# Changing a minibinder against a TetR family regulator

The target is a TetR family transcriptional regulator from Mycobacteriaceae.

Target sequence: MASTNGDRRGPGRPPNPQRARERQRTLTEAAALEFAEKGYHKASITDITQRAGAGRGTFYLYFDTKRDALDAVIDSYFQRTLAAVNDTSDLSGNAGDFEQHLRTVFTRLFDMLDNSPEIMQVILREGLLDSAMTKRMFGILDLIESVNIIIIEQARVDGTITSAVDATFLAHAITGLSMAATLKAVRGELTGDAREAYIDSFIELVRSITTIPPALANS

Starting binder sequence: MDDFEKELEEIKEEFKDDITVAGEIMLKLLYKAYMMKLDGSLKGFIKELFLKIQKLIKGILEKNPDSEETQKIVKVMDKHADLFLN

The two are predicted to dock like this:
């Protein structure tokens, strides 16, 4: 934490780290809503702090600029995506774990879209804002891809993936289908039974390219 | 090239063509995370990202404890953890 303005409540008392993280989270969420509603350029720091129930000075305890708040909104999407992808990486090496992992990831991504749609709206609207943001977005996607490739290679080592499918290609395919599902969900599609059917179809597709069918194995 | 980058490259050079696909991607992941830390792309997120990467790579070692390449990657990663946590 870099603080150039002293805490109003008194010199020599350090901020409570848990309250500081909570305040930063609240400001980031307020920023996401303002950016989603108005766009990056029209959203103001004053509007962000008013929505968060905070003073303008509080904003500058955590962010140097409005751009830093936009970056934090983007980071929050990445944090949630990475948490979803990694959450089942510690499961046993049993057959079927990779398919269950993918189902869990999709369920969590849909939950994120249901509960915080403003984050995806900011991604779609501002994710390619300029060359620096474009570099940031592609860097984040490369990190997610690397994590997925590692998980796929572990699934091959433990025998869950038996085909010779290229791990980089499979990671790209999973990402592409996830993006397509996200775009449908943003449009209000894929709810209820339709969502479950979509997830089931995705799992069937992945299974068809990750396993050798018994009939082919006996030819 | 600083000490972290040099040590990652030394692991890559030590194993050359014997490095596994998983090992190569673990090195690329750490290198990419470090480059994004240095250019400010992950400001405010780098600690959480590093902890998740650390958990992932250590989990790989737990499943393959005799993997010399993964042992060395974990050792270098943990040695330089302060680059990401501070």
């Amino acid at each position: 934490m870099a603080s150039t303005n002293g805490d109003r409540r008194g010199p020599g008392r350090p901020p409570n780290p848990q309250r500081a993280r909570e305040r930063q989270r609240t400001l980031t969420e307020a920023a996401a809503l303002e950016f989603a509603e108005k766009g990056y350029h029209k959203a103001s720091i004053t509007d962000i702090t008013q929505r968060a129930g905070a003073g303008r000075g509080t904003f500058y305890l955590y962010f140097d600029t409005k751009r830093d708040a936009l970056d934090a909104v983007i980071d929050s999407y990445f944090q949630r995506t990475l948490a979803a992808v990694n959450d089942t990486s510690d499961l046993s090496g049993n057959a079927g774990d990779f398919e269950q992992h993918l189902r869990t990831v999709f369920t969590r991504l849909f939950d994120m879209l249901d509960n915080s749609p403003e984050i995806m709206q900011v991604i779609l609207r501002e994710g390619l804002l300029d060359s620096a943001m474009t570099k940031r977005m592609f860097g984040i996607l490369d990190l997610i891809e690397s994590v997925n490739i590692i998980i796929i290679e572990q699934a091959r080592v433990d025998g869950t993936i038996t085909s010779a499918v290229d791990a980089t290609f499979l990671a790209h395919a999973i990402t592409g289908l996830s993006m397509a599902a996200t775009l449908k969900a943003v449009r209000g599609e894929l709810t209820g039974d339709a969502r479950e059917a979509y997830i089931d179809s995705f799992i069937e597709l992945v299974r068809s390219i990750t396993t050798i069918p018994p009939a082919l194995a006996n030819s | 090239m600083d000490d972290f980058e040099k040590e990652l490259e030394e692991i890559k050079e030590e194993f050359k063509d014997d490095i596994t696909v998983a090992g190569e991607i673990m090195l690329k992941l750490l290198y990419k995370a470090y480059m994004m830390k240095l250019d400010g792309s992950l400001k405010g997120f780098i600690k959480e990202l590093f902890l998740k990467i650390q958990k992932l790579i250590k989990g790989i070692l737990e499943k393959n404890p005799d993997s010399e390449e993964t042992q060395k990657i974990v050792k270098v990663m943990d040695k330089h953890a302060d680059l990401f946590l501070n």

All structures and changes in binding described here are computed predictions, not measurements.

## Where binder helices 2 and 3 meet the target

What happens when the binder changes K to L at position 32 and M to V at position 36, both in helix 2, and K to H at position 43 in the following loop?

Predicted binding is greatly reduced, and the variant has no reliable placement on the target. Originally, K32 and K43 form salt bridges with target D142 and D68, while M36 lies against target G139, I140 and L143. Any of the three changes could be responsible. The starting design remains the template, the best design so far, on which each variant is built.

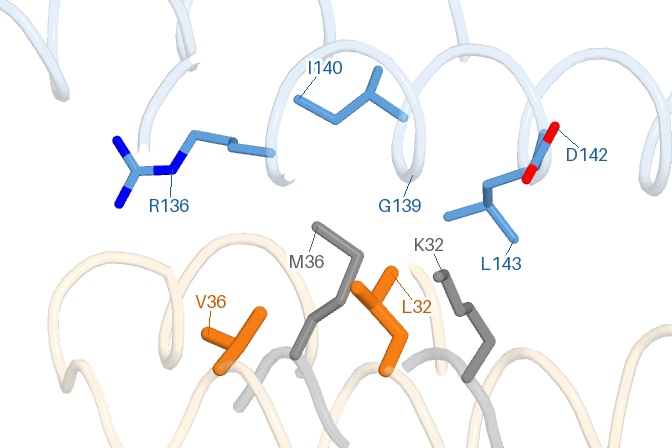
K to L at position 32 and M to V at position 36, with old side chains gray, new ones orange, and target residues including D142 and L143 blue. Only one of the repeated predictions is pictured each time, with dashes for its possible hydrogen bonds; a bond that most other predictions lack is treated as absent in the text.

What about I to V at position 60, in helix 3?

Predicted binding is improved, and this variant becomes the template. Isoleucine rests against target I150, whereas valine, one carbon smaller, meets target Q154. The shorter branched side chain may fit this end of the helix more comfortably.

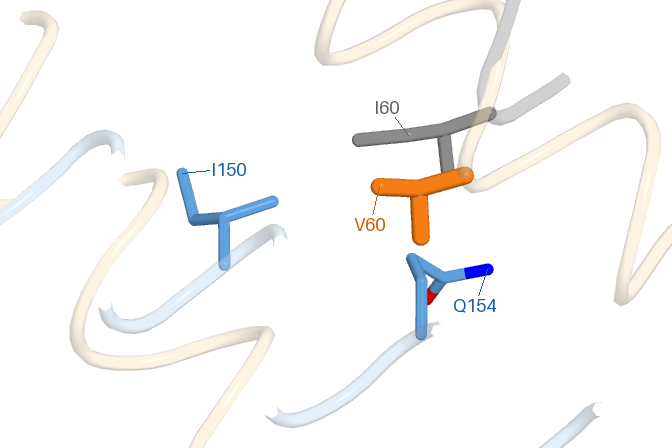
I to V at position 60, beside target I150 and Q154.

How does helix 2 take I to L at position 25 and M to I at position 36, with L to F at position 56 in helix 3?

Together they greatly reduce predicted binding. L25 keeps target I149 but trades S146 and I150 for E153, and I36 retains only target L143. F56 leaves target V147, keeps I150 and reaches E153 and Q154. The whole binder shifts, suggesting that the new shapes, although still hydrophobic, do not collectively fit the original arrangement.

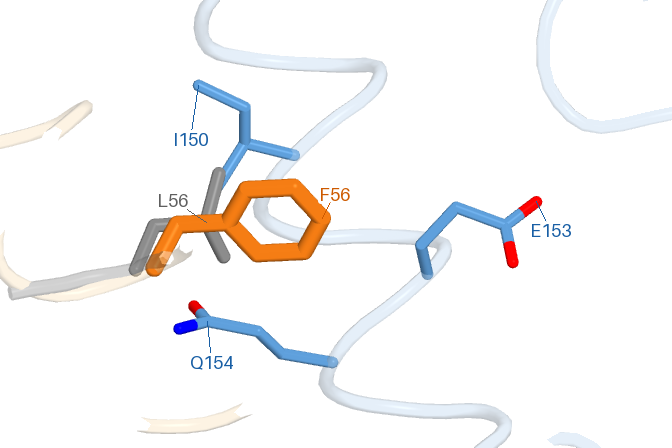
L to F at position 56 near target I150, E153 and Q154, with the old binder laid onto the new pose.

What does L to D at position 29, midway along helix 2, do?

Predicted binding is sharply reduced. Leucine sits against target L143, S146 and V147. Aspartate makes a hydrogen bond to target S146, but brings its negative charge near target D142 and E145, and the binder moves. Lost hydrophobic packing and charge repulsion probably outweigh the new bond.

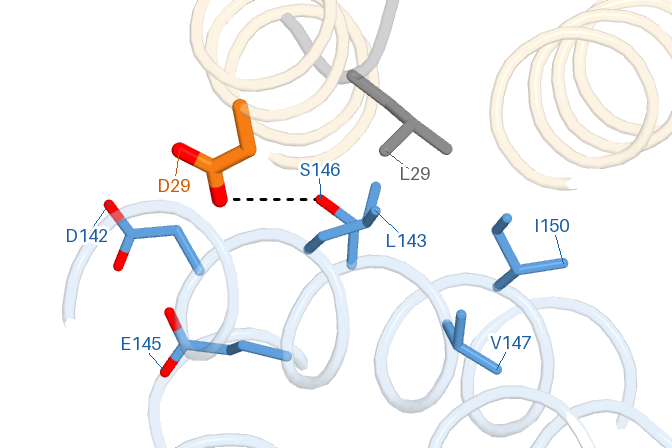
L to D at position 29, among target D142, L143, E145, S146 and V147.

## The connecting loop and its flanking helices

What follows from F to M at loop position 45, with L to F at position 56 and G to Q at position 59 in helix 3?

The variant has greatly reduced predicted binding. F45 lies across target D75, F78 and Q79, while methionine turns to target L82 and L143. F56 again gives up target V147, and Q59 only grazes target Q154. Both variants carrying F56 shift the binder, which casts suspicion on that ring without isolating it.

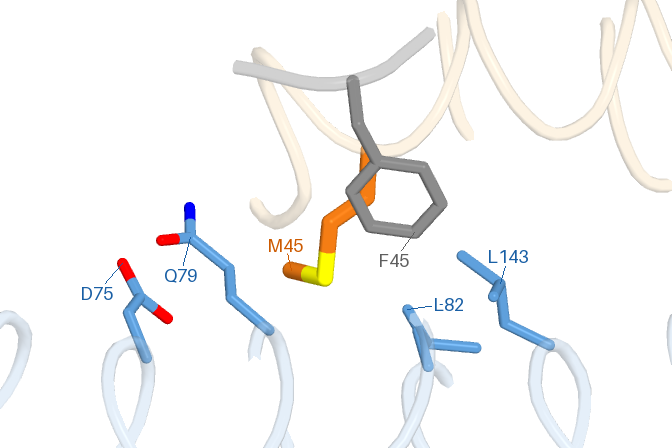
F to M at position 45 near target D75, Q79, L82 and L143, with the old binder laid onto the new pose.

Does D to N at position 39, at the end of helix 2, make a difference?

Yes, predicted binding is greatly reduced. Aspartate forms a salt bridge with target K135, while the similarly sized but neutral asparagine finds no lasting partner. Farther along the helix, binder L29 loses target S146 and binder V21 loses target E153. The cost may therefore reflect altered packing as well as the missing charge pair.

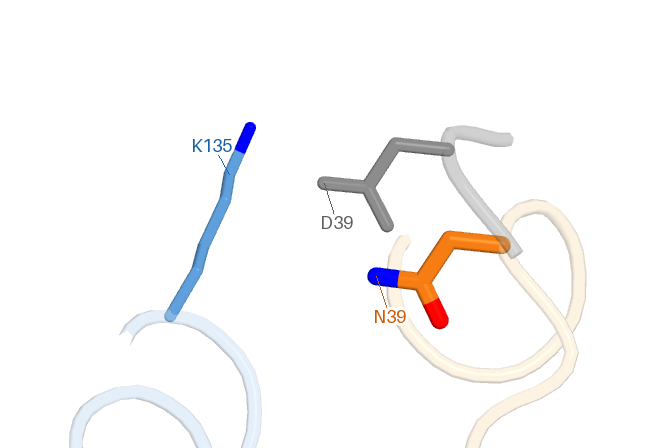
D to N at position 39, beside target K135.

What if K to N at loop position 43 joins two helix 3 changes, K to V at position 52 and V to H at position 60?

This combination leaves predicted binding much reduced. N43 drops the salt bridge to target D68. K52 lies along target L82 and A83 and has a backbone hydrogen bond with target N86, whereas the shorter valine only rests against N86. H60 still meets target Q154. Losing the lysines' reach or charge is a plausible cause, though their effects cannot be separated from the histidine's.

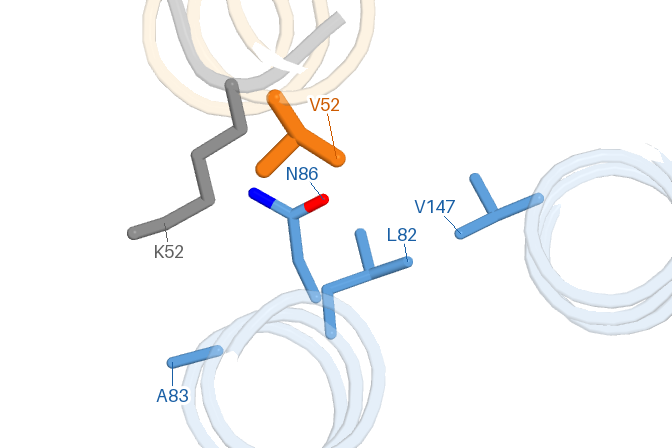
K to V at position 52, near target L82, A83 and N86.

And G to H at loop position 44, with K to I at position 52 and V to E at position 60?

Again, predicted binding is greatly reduced. H44, like glycine, only brushes the target. I52 touches target L82 and N86 but lacks the A83 contact and the hydrogen bond, and E60 hardly reaches target Q154. These modest contact losses do not clearly explain so large a drop.

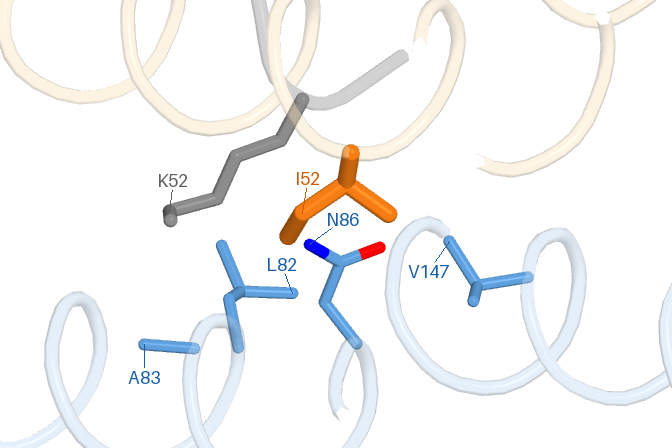
K to I at position 52, with target L82, A83, N86 and V147.

How do two loop changes, F to Q at position 45 and N to H at position 64, fare with L to I at position 49 in helix 3?

Predicted binding is severely reduced, and no dependable bound structure emerges. In the template, F45 covers target D75, F78 and Q79, L49 touches target L143, and N64 skims target Q154 and V157. Removing the ring or reshaping residue 49 may undermine the packing, but there are no trustworthy new contacts to compare.

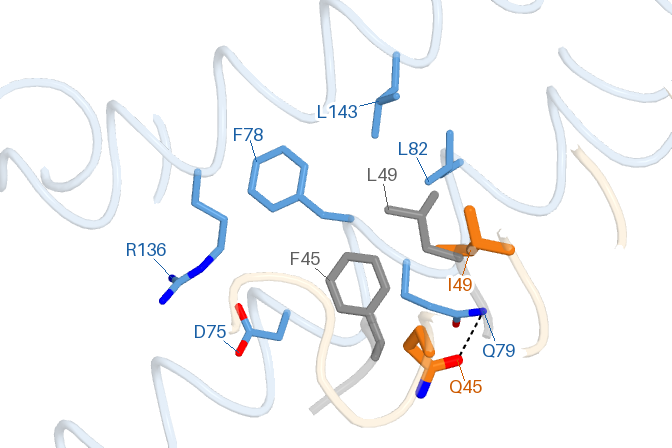
F to Q at position 45 and L to I at position 49, near target F78, Q79 and L143.

## Around target V147 and I150

What is the effect of L to R at position 56 alone?

It greatly reduces predicted binding. From helix 3, leucine presses against target V147 and I150. Arginine lies along target I150 and I151 and makes hydrogen bonds to N86 and T88, but neither it nor binder L29 now packs against target V147. The new bonds probably cannot repay that loss and the cost of placing a charge by a hydrophobic patch.

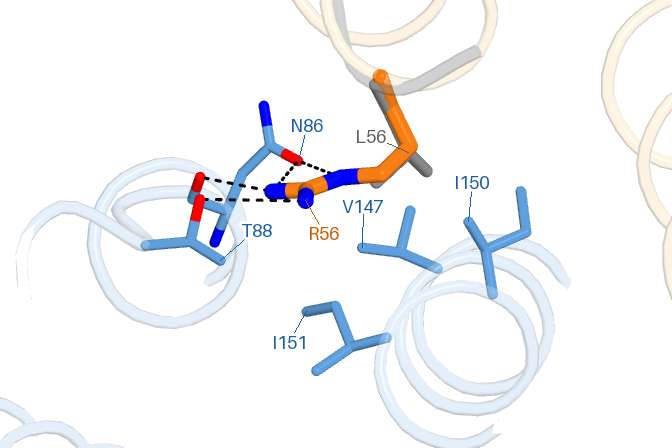
L to R at position 56, among target N86, T88, V147, I150 and I151.

What comes of L to V at position 29, K to S at position 43 and V to L at position 60?

Predicted binding is strongly reduced. In helix 2, V29 keeps target S146 but falls short of L143 and V147. In the loop, S43 lacks the salt bridge to target D68. L60 adds target I150 to its Q154 contact, yet any benefit there appears to be outweighed by the losses.

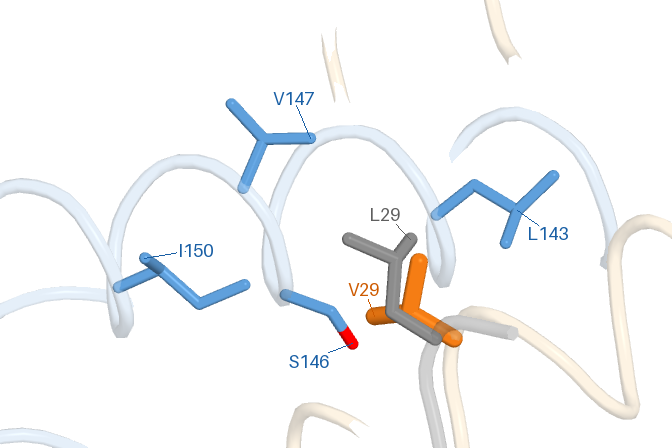
L to V at position 29, facing target L143, S146 and V147.

What about F to H at position 45, V to T at position 60 and K to A at position 63?

Here predicted binding is greatly reduced, and the binder's position becomes uncertain. Two nonpolar contact residues turn more polar. At the end of helix 3, alanine cannot reproduce the lysine's salt bridge to target D158 or its hydrogen bond to the backbone of target L91. Which change matters most is unresolved.

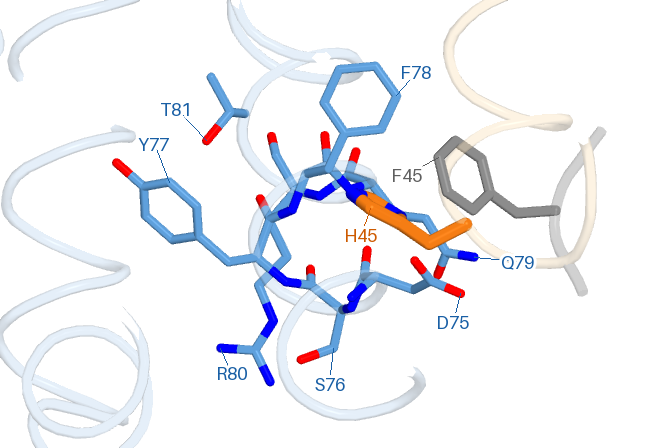
F to H at position 45 near target D75, F78 and Q79, with the variant laid onto the template's pose.

How does the binder respond to I to A at position 25, in helix 2?

Predicted binding is greatly improved, so A25 joins V60 in the template. Isoleucine touches target S146, I149 and I150, and alanine keeps the two hydrophobic partners with just a methyl group. Binder M36 also gains contact with target R136. Less bulk may let the helix settle better, something the equally large leucine tried earlier would not offer.

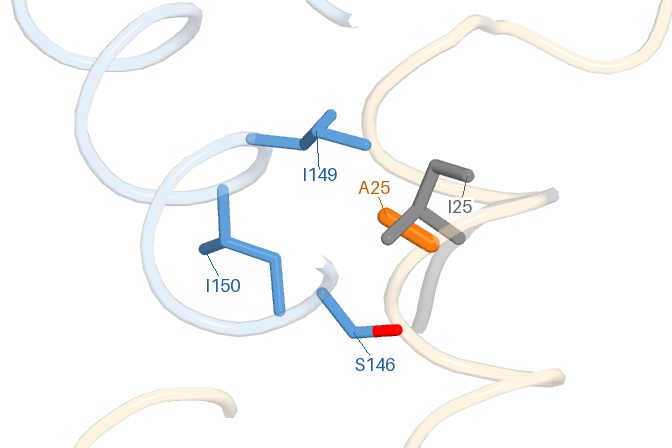
I to A at position 25, against target S146, I149 and I150.

## The rim and centre of the interface

What happens with D to E at position 3 in helix 1, K to D at position 32 in helix 2, and N to K at loop position 64?

Predicted binding is improved, and all three changes enter the template. Position 3 makes no steady target contact either way, while K64 packs against target V157, which asparagine only brushes. D32 replaces a salt bridge to target D142 with a nearby like charge, but binder K28 takes over that pairing.

Binder L42 also gains packing and a backbone hydrogen bond with target D75, while binder D39 loses its bridge to target K135. The gains presumably outweigh the losses, though no single change can be credited.

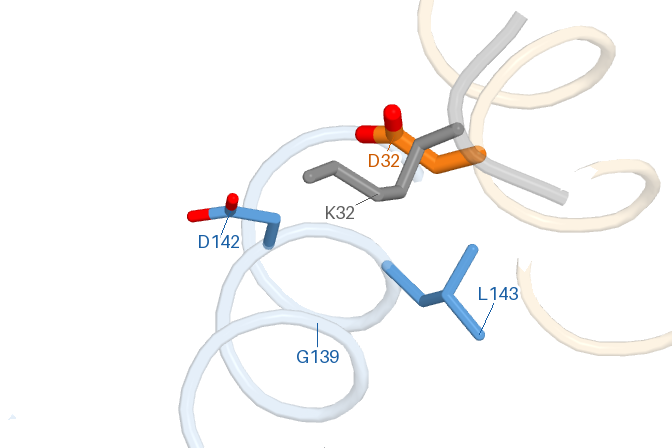
K to D at position 32, near target G139, D142 and L143.

Does L to V at position 42, in the connecting loop, matter?

Predicted binding is essentially unchanged, and the template keeps leucine. Valine gives up target D75 and only grazes I140. The bridge from binder K28 to target D142 disappears, while binder D39 and S41 regain their bonds to target K135 and R136. The two sets of contacts seem to be worth about the same.

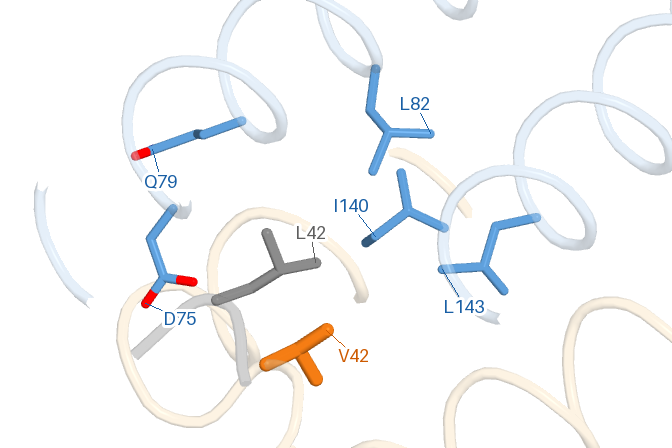
L to V at position 42, with target D75 and I140 among the residues drawn.

What does L to A at position 56 do?

The change reduces predicted binding. Alanine cannot reach the leucine's partners, target V147 and I150, and makes only a glancing contact with target N86. Binder A25 loses target I150 too. Here a smaller side chain probably leaves the hydrophobic patch poorly covered.

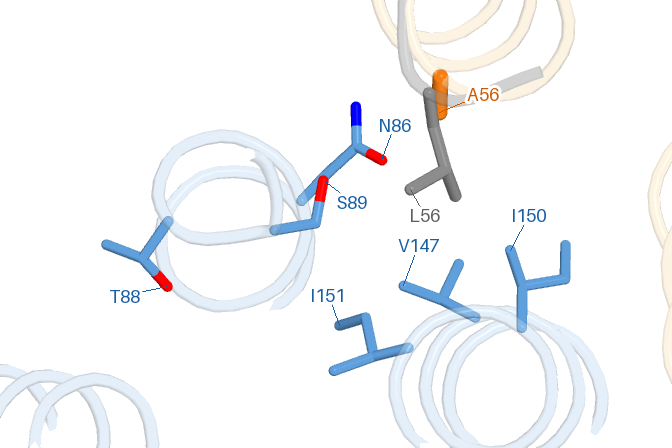
L to A at position 56, near target N86, V147 and I150.

And L to W at position 56?

Predicted binding is reduced as well. Tryptophan keeps target V147 and I150 and adds T88 and I151, but binder K28, F45 and K52 lose contacts with target D142, S76 and A83, respectively. Accommodating the ring may loosen the interface elsewhere. With smaller, larger and charged replacements all faring worse, leucine appears to match both the space and its chemistry.

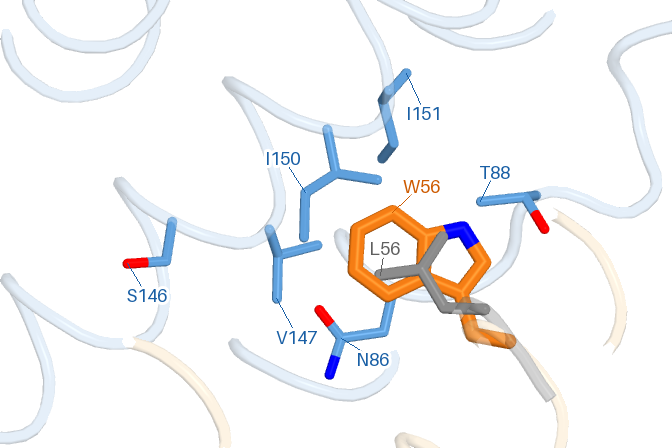
L to W at position 56, among target T88, V147, I150 and I151.

## The interface as a whole

The best design has greatly improved predicted binding relative to the start, and its interface is modelled with confidence. It carries D to E at position 3, I to A at position 25, K to D at position 32, I to V at position 60 and N to K at position 64.

Its sequence: MDEFEKELEEIKEEFKDDITVAGEAMLKLLYDAYMMKLDGSLKGFIKELFLKIQKLIKGVLEKKPDSEETQKIVKVMDKHADLFLN

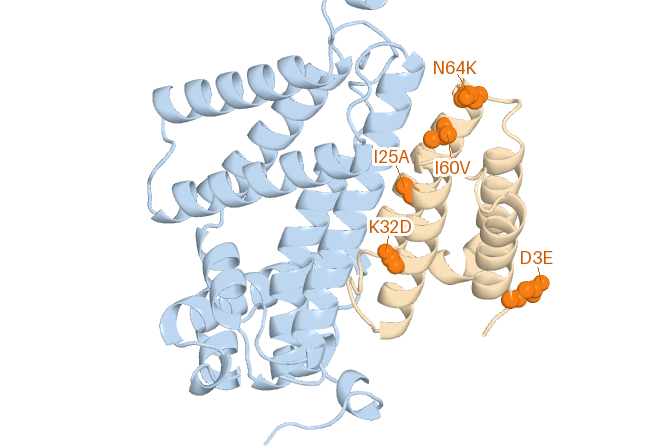
The final complex, with the target pale blue, the binder pale orange and side chains that differ from the start as orange spheres.

What, then, does this target want from a binder?

The predictions favor closely sized hydrophobic side chains along target L143, V147, I149 and I150: leucine at binder positions 29 and 56, and a small alanine at 25. Valine at 60 suits neighbouring target Q154. Binder M36, F45 and K52 extend the interface and seem worth keeping, although they are only replaced alongside other changes.

At the rim, the predictions favor aspartate over asparagine at binder position 39, and the best design pairs its K28 and K63 with target D142 and D158. Binder E3, D32 and K64 are supported only as a group. The changes predicted to be worth avoiding are a charge at the hydrophobic centre, as with D29 or R56, and too little or too much bulk at position 56, even when the replacement brings new contacts.